Changing a nanobody against Gilvimarinus TusC

The target is the sulfurtransferase complex subunit TusC from an unclassified Gilvimarinus.

Target sequence: MSRILCVSRHAPYQTSHANDALDAVLAAGAFDQDIGLLLIDEGVWQLVTQQDAPYVGKKDLSKKLCALALYGIENIFVHEPSLQGRLLTRDSLCLDNVQLLTNKETRQLFDQYEQILSF

Starting nanobody, numbered sequentially along the chain: QVQLVESGGGLVQSGDSLRLSCTASGRTFDILEMGWYRQAPGKRRELVADIIGEDITDYADSVKGRFTISRDNTKDTVYLQMNSLKPEDTAVYYCNAAISFSQPQYWGKGTQVTVSS

Backbone model:
């Protein structure tokens, strides 16, 4: 069975891409597929403890983030330099079960998956 | 659907610097990886540097410490800062962009860099 890595790069309120990535991960988890979620660039804002936003879909994203733990999805990766460049740390994140990766570890992650989906 | 246009090549002397740029146009939002390759006469095209997202970089051993790749996603532009150029850096430099899932690769037409002694 192919291992799939979903790479999510966009902030939660700019487009539907963040929600689309979470939908793909949740669907794969519901069918017991081996899937990972990697957050890089502006995508790291998806895991930051949220202030109220005026855009439709913000509440839906928070629900999907909470559902990751309920479905036992444990392959959640965050590019640590993307956090550091935005003056964020692990304490900024609303999920405890994420793996923070260096540049080297992030590049090695791409070698561990047969398919990469970019959102 | 993606077009890549390189600029910044030229003739320089050993020890000089050049900055290459490559601007992507068209349907660019899902491009995950951009990079620079080069090809000298009679040689295979080789990777020089690549960047995934904003700052996940890698370099060929022959250019580490001298070349720096960077990317401005707001302008869909990738840069290659080439310092301490050597005659062996003489080549046509090609911009490359890819989306990982479908793995279509897009290539620019290339820009010549010539480093004289």
């Amino acid at each position: 069975m192919s291992r799939i890595l979903c790479v999510s790069r966009h902030a939660p309120y700019q487009t539907s891409h963040a929600n689309d990535a979470l939908d793909a991960v949740l669907a794969a988890g519901a069918f017991d597929q081996d899937i990972g979620l990697l957050l890089i660039d502006e995508g790291v804002w998806q895991l930051v403890t949220q202030q109220d936003a005026p855009y439709v879909g913000k509440k839906d994203l928070s629900k999907k983030l909470c559902a990751l733990a309920l479905y036992g999805i444990e392959n959640i990766f965050v590019h640590e330099p993307s956090l550091q460049g935005r003056l964020l740390t692990r304490d900024s994140l609303c999920l405890d079960n994420v793996q923070l990766l260096t540049n080297k570890e992030t590049r090695q992650l791409f070698d561990q998956y047969e398919q990469i989906l970019s959102f | 659907q993606v077009q890549l246009v390189e600029s910044g090549g030229g003739l320089v002397q050993s020890g000089d610097s050049l900055r290459l740029s490559c601007t992507a146009s068209g349907r660019t939002f899902d491009i995950l990886e951009m990079g620079w390759y080069r090809q000298a006469p009679g040689k295979r095209r080789e990777l020089v540097a690549d960047i995934i997202g904003e700052d996940i970089t890698d370099y060929a051993d022959s250019v580490k410490g001298r070349f720096t790749i960077s990317r401005d996603n707001t302008k869909d532009t990738v840069y290659l800062q080439m310092n301490s150029l050597k005659p062996e850096d003489t080549a046509v430099y090609y911009c490359n962009a890819a989306i990982s899932f479908s793995q279509p690769q897009y290539w620019g037409k290339g820009t010549q860099v010539t480093v004289s002694s």

Nothing here was measured: all structures and binding effects are computational predictions.

Do Glu54→Gly in CDR2 and Ser100→Ala in CDR3 improve the starting binder's hold on the target?

Prediction: No, this is a regression. Gly54 keeps a backbone hydrogen bond to target Asp41 but loses the glutamate's packing there and its salt bridge to target Arg86. That loss may outweigh both the relief from nearby negative charges and Ala100's new packing against target Ile116.

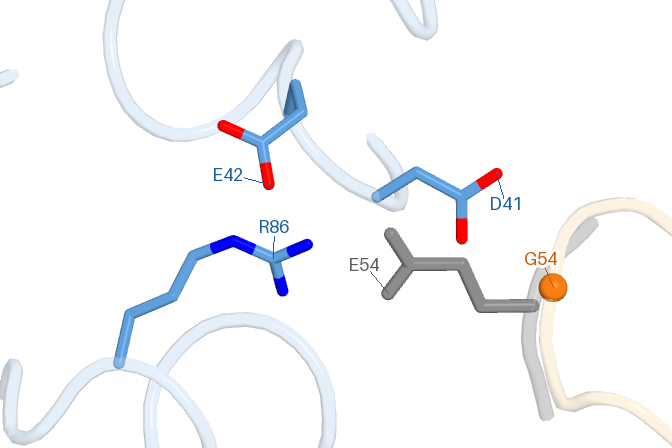
Glu54→Gly near target Asp41, Glu42 and Arg86, with the old side chain gray, the new orange and target residues blue. Each close-up shows one of several predicted models, with close polar atoms joined by dashes; some don't hold up in repeat predictions, and the text doesn't count them.

True or false: with Phe29→Met and Leu32→Asn in CDR1, the design binds less tightly than the parent sequence, the best so far.

Prediction: True, far less tightly. The parent's Phe29 rests on target His17, and its Leu32 on target Val7. The variant cannot be placed reliably, but polar asparagine is plausibly a poor partner for a hydrophobic valine.

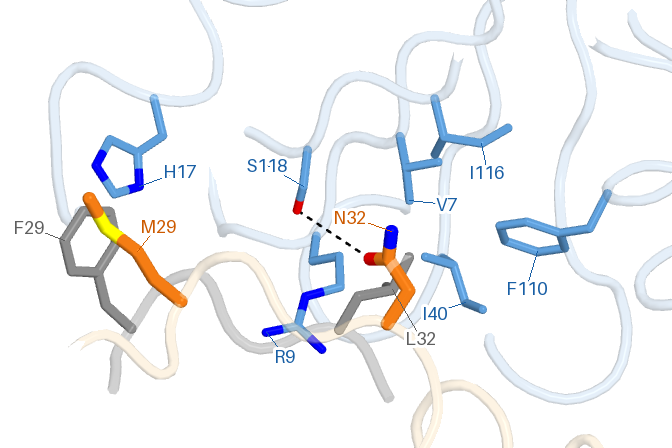
Phe29→Met and Leu32→Asn near target Val7, His17 and Phe110.

Would Leu32→Ile in CDR1 and Gly53→His in CDR2 compromise the binder's hold?

Prediction: Yes, probably severely. No dependable binding arrangement emerges. The parent's Gly53 grazes target Arg9, Ile40 and Asp41, where histidine may not fit, while isoleucine's different branching could disturb the contact with target Val7.

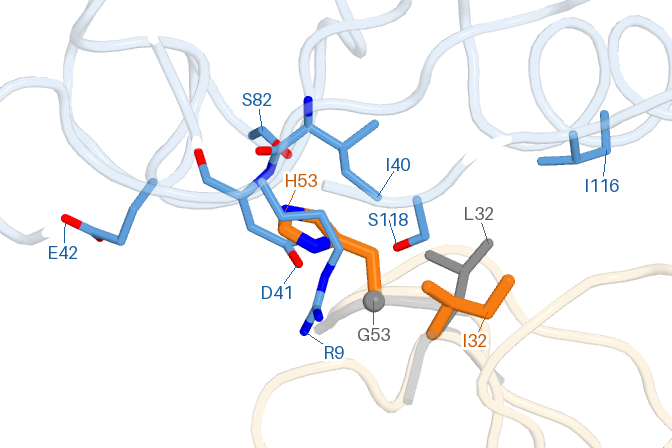
Leu32→Ile and Gly53→His, overlaid on the parent's pose, near target Arg9, Ile40 and Asp41.

True or false: Glu54→Lys and Asp55→Leu in CDR2 strengthen binding.

Prediction: False; binding gets weaker, and the variant's position is uncertain. Both original acids lie near target Asp41, so removing them might ease repulsion. However, Glu54 also pairs with target Arg86, which a lysine would be expected to repel.

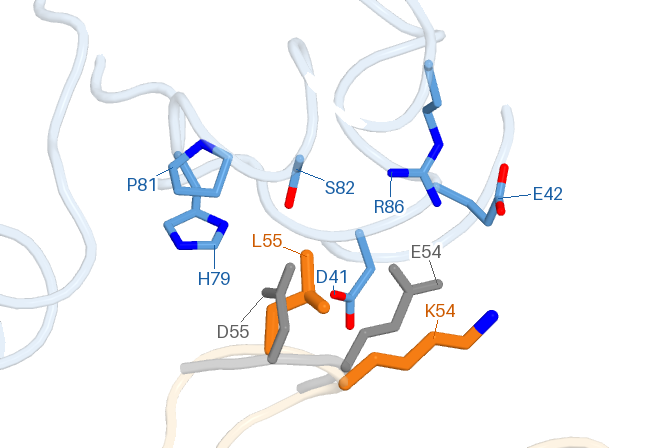
Glu54→Lys and Asp55→Leu near target Asp41, Glu42 and Arg86.

Are Ile56→Met in CDR2 and Phe101→Thr in CDR3 likely to strengthen binding?

Prediction: Yes, likely, and both enter the parent sequence. Met56 still lies against target His79 and Thr106, trading packing on Ile40 and Arg107 for Asn103. Thr101 gives up phenylalanine's packing and backbone hydrogen bond with target Ile116. Binder Ile52 gains contact with target Arg107 as binder Asp58 loses it. These exchanges do not clearly explain the gain.

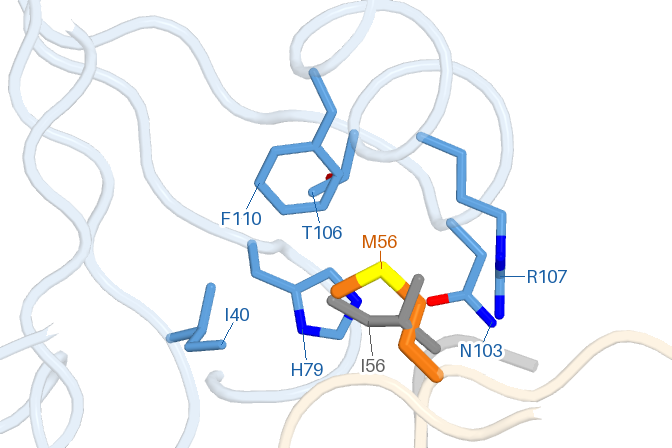
Ile56→Met among target Ile40, His79, Asn103, Thr106 and Arg107.

Does the design with Glu33→Trp in CDR1 and Met56→Ile in CDR2 represent an improvement?

Prediction: Yes, an improvement, and both changes carry forward. The restored Ile56 regains packing on target Ile40 and Arg107 while keeping His79, Asn103 and Thr106, and binder Asp58 meets Arg107 again. Trp33 only brushes that arginine, where glutamate had no lasting contact. Fuller packing may help, though neither change is isolated.

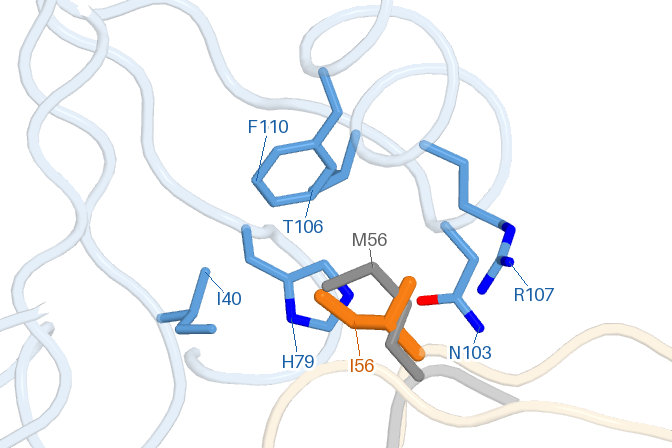
Met56→Ile beside target Ile40, His79 and Arg107.

True or false: the CDR1 variant Phe29→Tyr binds less tightly than the parent sequence.

Prediction: False; binding is roughly equal, so the parent stays. Tyrosine keeps the ring's contacts with target His10 and His17 but loses Phe119, while binder Thr101 gains a hydrogen bond to the backbone of target Ile116. Either aromatic ring seems acceptable.

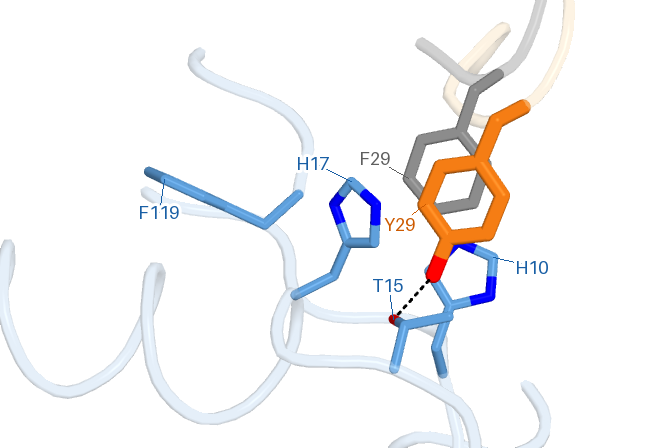
Phe29→Tyr near target His10, His17 and Phe119.

Would Ile56→Ser in CDR2 and Thr101→Phe in CDR3 loosen the binder's hold?

Prediction: Yes, likely by a large margin. Serine replaces isoleucine's broad packing, from target Ile40 to Arg107, with a hydrogen bond to target Asn103. Phe101 only skims target Ile116, much as threonine does. A small polar residue probably leaves the site around position 56 underfilled.

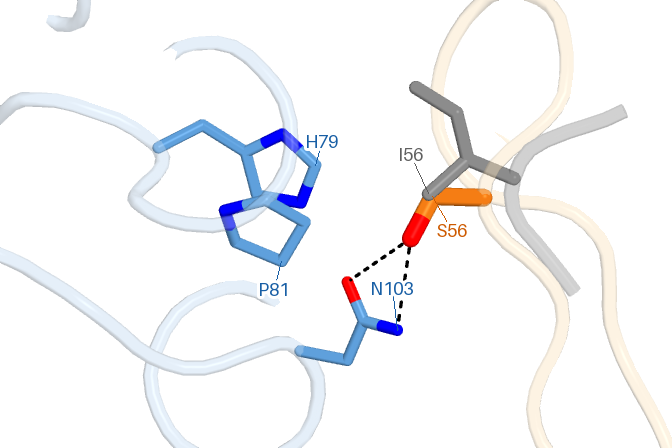
Ile56→Ser near target His79 and Asn103, with the parent overlaid on the new pose.

True or false: Ile31→Leu in CDR1 and Ile56→Pro in CDR2 strengthen binding.

Prediction: False; binding gets much weaker, with no reliable placement. In the parent, the backbones of Ile31 and Ile56 hydrogen-bond to target Arg9 and Arg107, respectively. Proline restricts the backbone and lacks an amide hydrogen, making it the likelier culprit, though leucine may contribute.

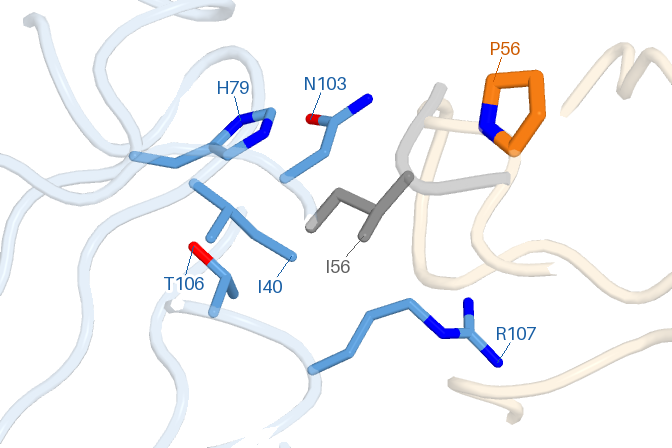
Ile31→Leu and Ile56→Pro are tested together; shown is Ile56→Pro, overlaid on the parent's pose, near target Ile40, His79 and Arg107.

Is Ile56→Ser alone likely to strengthen binding?

Prediction: No, it probably weakens it. Serine again exchanges extensive packing for a hydrogen bond to target Asn103. The binder shifts, and its Phe29 leaves target His10, His17 and Phe119. This isolates the value of isoleucine over serine, and the milder loss suggests that Phe101 added to the harm when paired with Ser56.

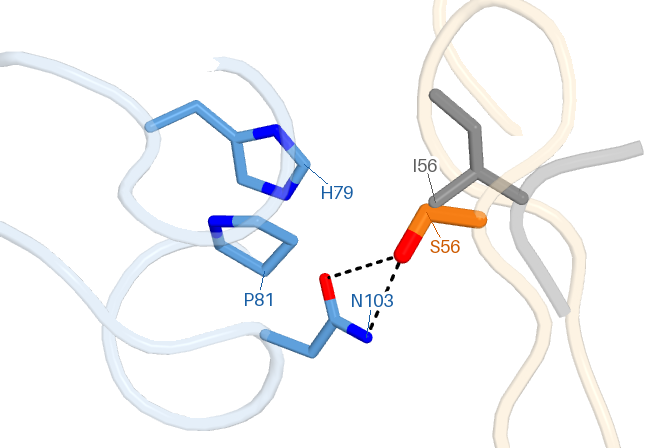
Ile56→Ser near target His79, Pro81 and Asn103, with the parent overlaid on the new pose.

Do Asp50→Arg and Ile52→Val in CDR2 improve binding?

Prediction: No, this is a large regression. Asp50's salt bridge to target Arg107 disappears, and arginine finds no stable partner. The shorter Val52 keeps target Phe110 but no longer packs against Arg107. New CDR3 contacts with target Ile116 and Leu117 apparently cannot compensate for the charge reversal and reduced packing.

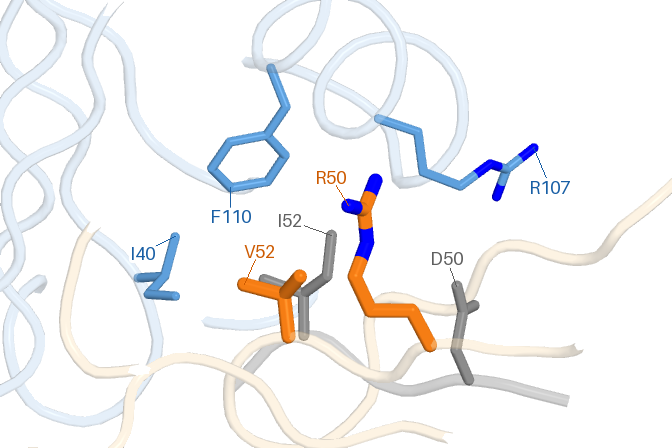
Asp50→Arg and Ile52→Val beside target Arg107 and Phe110.

True or false: the CDR2 variant Thr57→Lys binds less tightly than the parent sequence.

Prediction: False; it binds more tightly and becomes the parent. Threonine grazes target Asn103 and Arg107, whereas Lys57 makes a backbone hydrogen bond to Asn103. Binder Asp30 gains a salt bridge to target Arg9 and a hydrogen bond to Ser118, and binder Asp55 gains a backbone bond to target Asp41. Binder Phe29 loses its packing. Lysine may therefore help by reseating the loops rather than through a charge pair of its own.

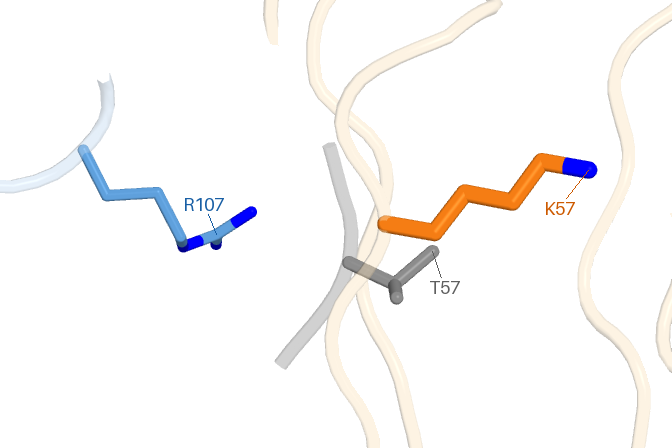
Thr57→Lys near target Arg107.

Would Ile31→Trp in CDR1 compromise the binder's hold?

Prediction: Unlikely; the hold probably stays the same, and the parent is kept. Both residues make only glancing contact with target Arg9, so the extra bulk seems to go unused.

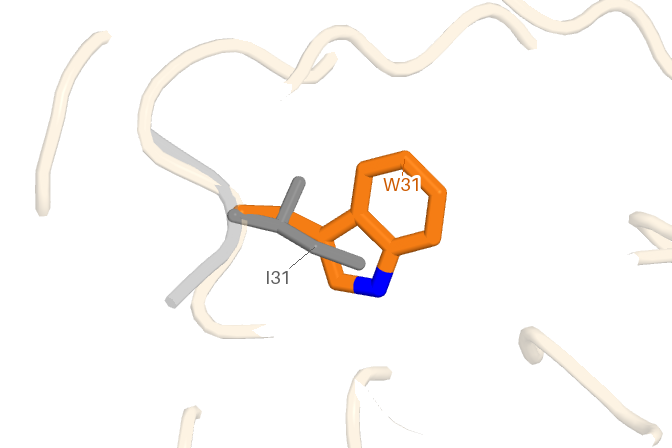
Ile31→Trp, with no target residue near enough to draw.

True or false: Pro104→Arg in CDR3 strengthens binding.

Prediction: False; binding is essentially unchanged, and proline stays. Neither residue touches the target consistently, which probably leaves the added charge without a partner.

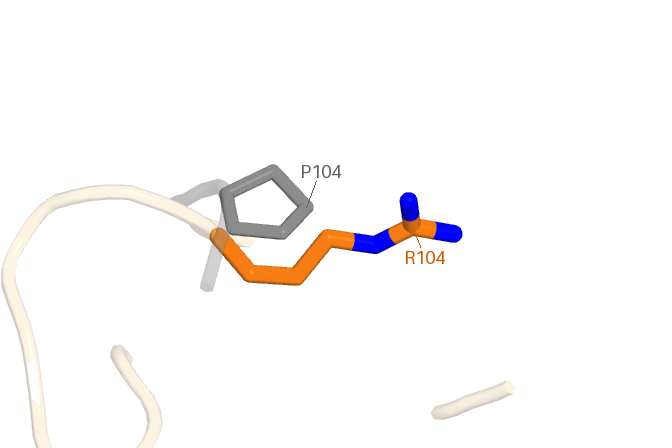
Pro104→Arg, with no target residue within drawing range.

Are Asp58→Leu in CDR2 and Thr101→Phe in CDR3 likely to strengthen binding?

Prediction: No, they probably weaken it greatly. Leu58 still packs against target Arg107 but cannot complement its charge. Phe101 settles on target Ile116, which threonine only brushes. Meanwhile, binder Asp30 and Asp55 lose hydrogen bonds to target Ser118 and Asp41, and binder Leu32 leaves target Val7, so the cost may be spread across the interface.

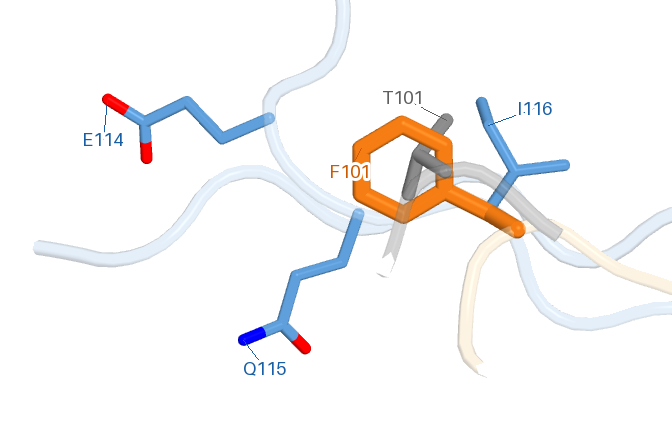
Thr101→Phe beside target Glu114, Gln115 and Ile116.

Does the design with Ile52→Phe in CDR2 and Ser102→Gly in CDR3 represent an improvement?

Prediction: No, a large regression. The binder shifts, and position 52 moves from target Arg107 and Phe110 to His79, Asn103 and Thr106. Gly102 gains a backbone hydrogen bond with target Ile116, where serine had no steady partner, but binder Glu54 and Asp55 lose theirs to target Asp41. The ring may be too bulky for isoleucine's place.

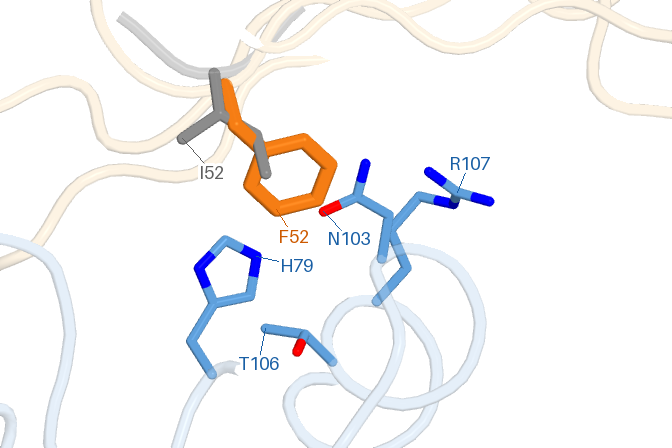
Ile52→Phe near target His79, Asn103 and Thr106, with the parent overlaid on the new pose.

True or false: with Ile56→Leu and Asp58→Leu in CDR2, the design binds less tightly than the parent sequence.

Prediction: True, it binds less tightly. Leu56 adds target Asn103 and Thr106 to isoleucine's packing partners, and Leu58 still meets target Arg107, but binder Leu32 leaves target Val7. Both designs with Leu58 fare worse, which suggests, without proving, that the negative charge beside Arg107 matters.

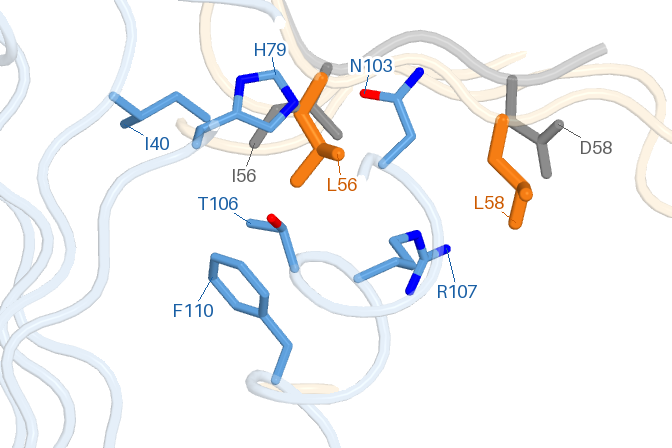
Ile56→Leu and Asp58→Leu near target Ile40, His79 and Arg107.

Would Glu54→Asn and Asp55→Gly in CDR2 compromise the binder's hold?

Prediction: Yes, likely compromising it. Asn54 keeps the backbone hydrogen bond to target Asp41 without repelling it. Gly55, however, gives up aspartate's salt bridge to target Arg86 and hydrogen bonds to Ser82 and Asp41, and binder Lys57 loses its bond to target Asn103. These losses probably outweigh the relieved repulsion.

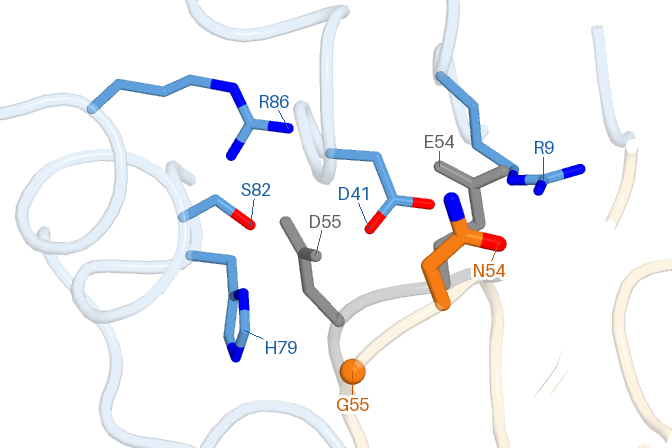
Glu54→Asn and Asp55→Gly near target Asp41, Ser82 and Arg86.

True or false: Thr101→Phe and Gln105→Lys in CDR3 strengthen binding.

Prediction: False; binding is essentially unchanged, and the parent stays. Phe101 packs against target Phe110, replacing threonine's light contacts with Glu114, Gln115 and Ile116. Neither residue at binder position 105 engages the target. Phenylalanine at 101 is thus not always costly, and its effect may depend on accompanying changes.

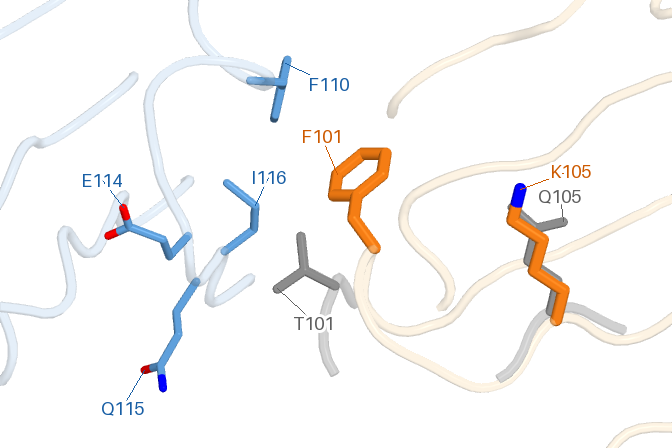
Thr101→Phe and Gln105→Lys, with target Phe110 and Ile116 among the residues drawn.

The best design overall carries Glu33→Trp, Thr57→Lys and Phe101→Thr. It is predicted to bind far better than the starting nanobody, with moderate confidence in the modelled interface.

Final sequence: QVQLVESGGGLVQSGDSLRLSCTASGRTFDILWMGWYRQAPGKRRELVADIIGEDIKDYADSVKGRFTISRDNTKDTVYLQMNSLKPEDTAVYYCNAAISTSQPQYWGKGTQVTVSS

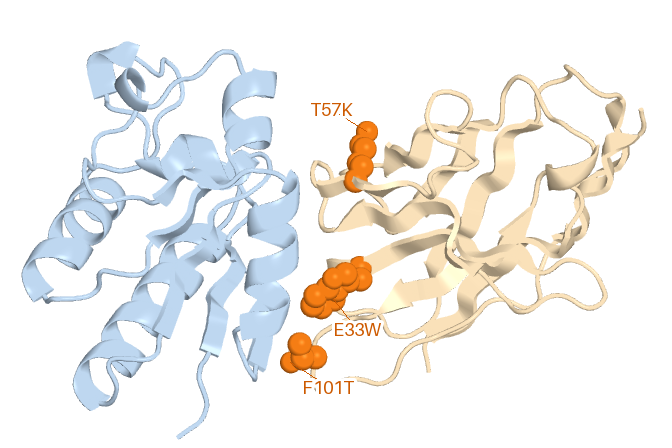
The final complex, with the target pale blue, the binder pale orange and side chains that differ from the start as orange spheres.

The predictions favor an interface carried mainly by CDR2, with acids facing the target's arginines: binder Asp50 and Asp58 by Arg107, an acid at 54 or 55 by Arg86, and CDR1's Asp30 by Arg9. They favor medium-sized hydrophobic side chains between these charges: binder Ile56 against target Ile40, His79 and Arg107, Ile52 against Arg107 and Phe110, and Leu32 against Val7, Phe110 and Ser118. Lysine is preferred to threonine at binder position 57, while positions 31 and 104 appear tolerant.

Serine at binder position 56 is disfavored on its own. From paired changes, the predictions also argue against proline there, histidine at 53, replacing Leu32, resizing Ile52, and removing or reversing the CDR2 acids, even those close to target Asp41.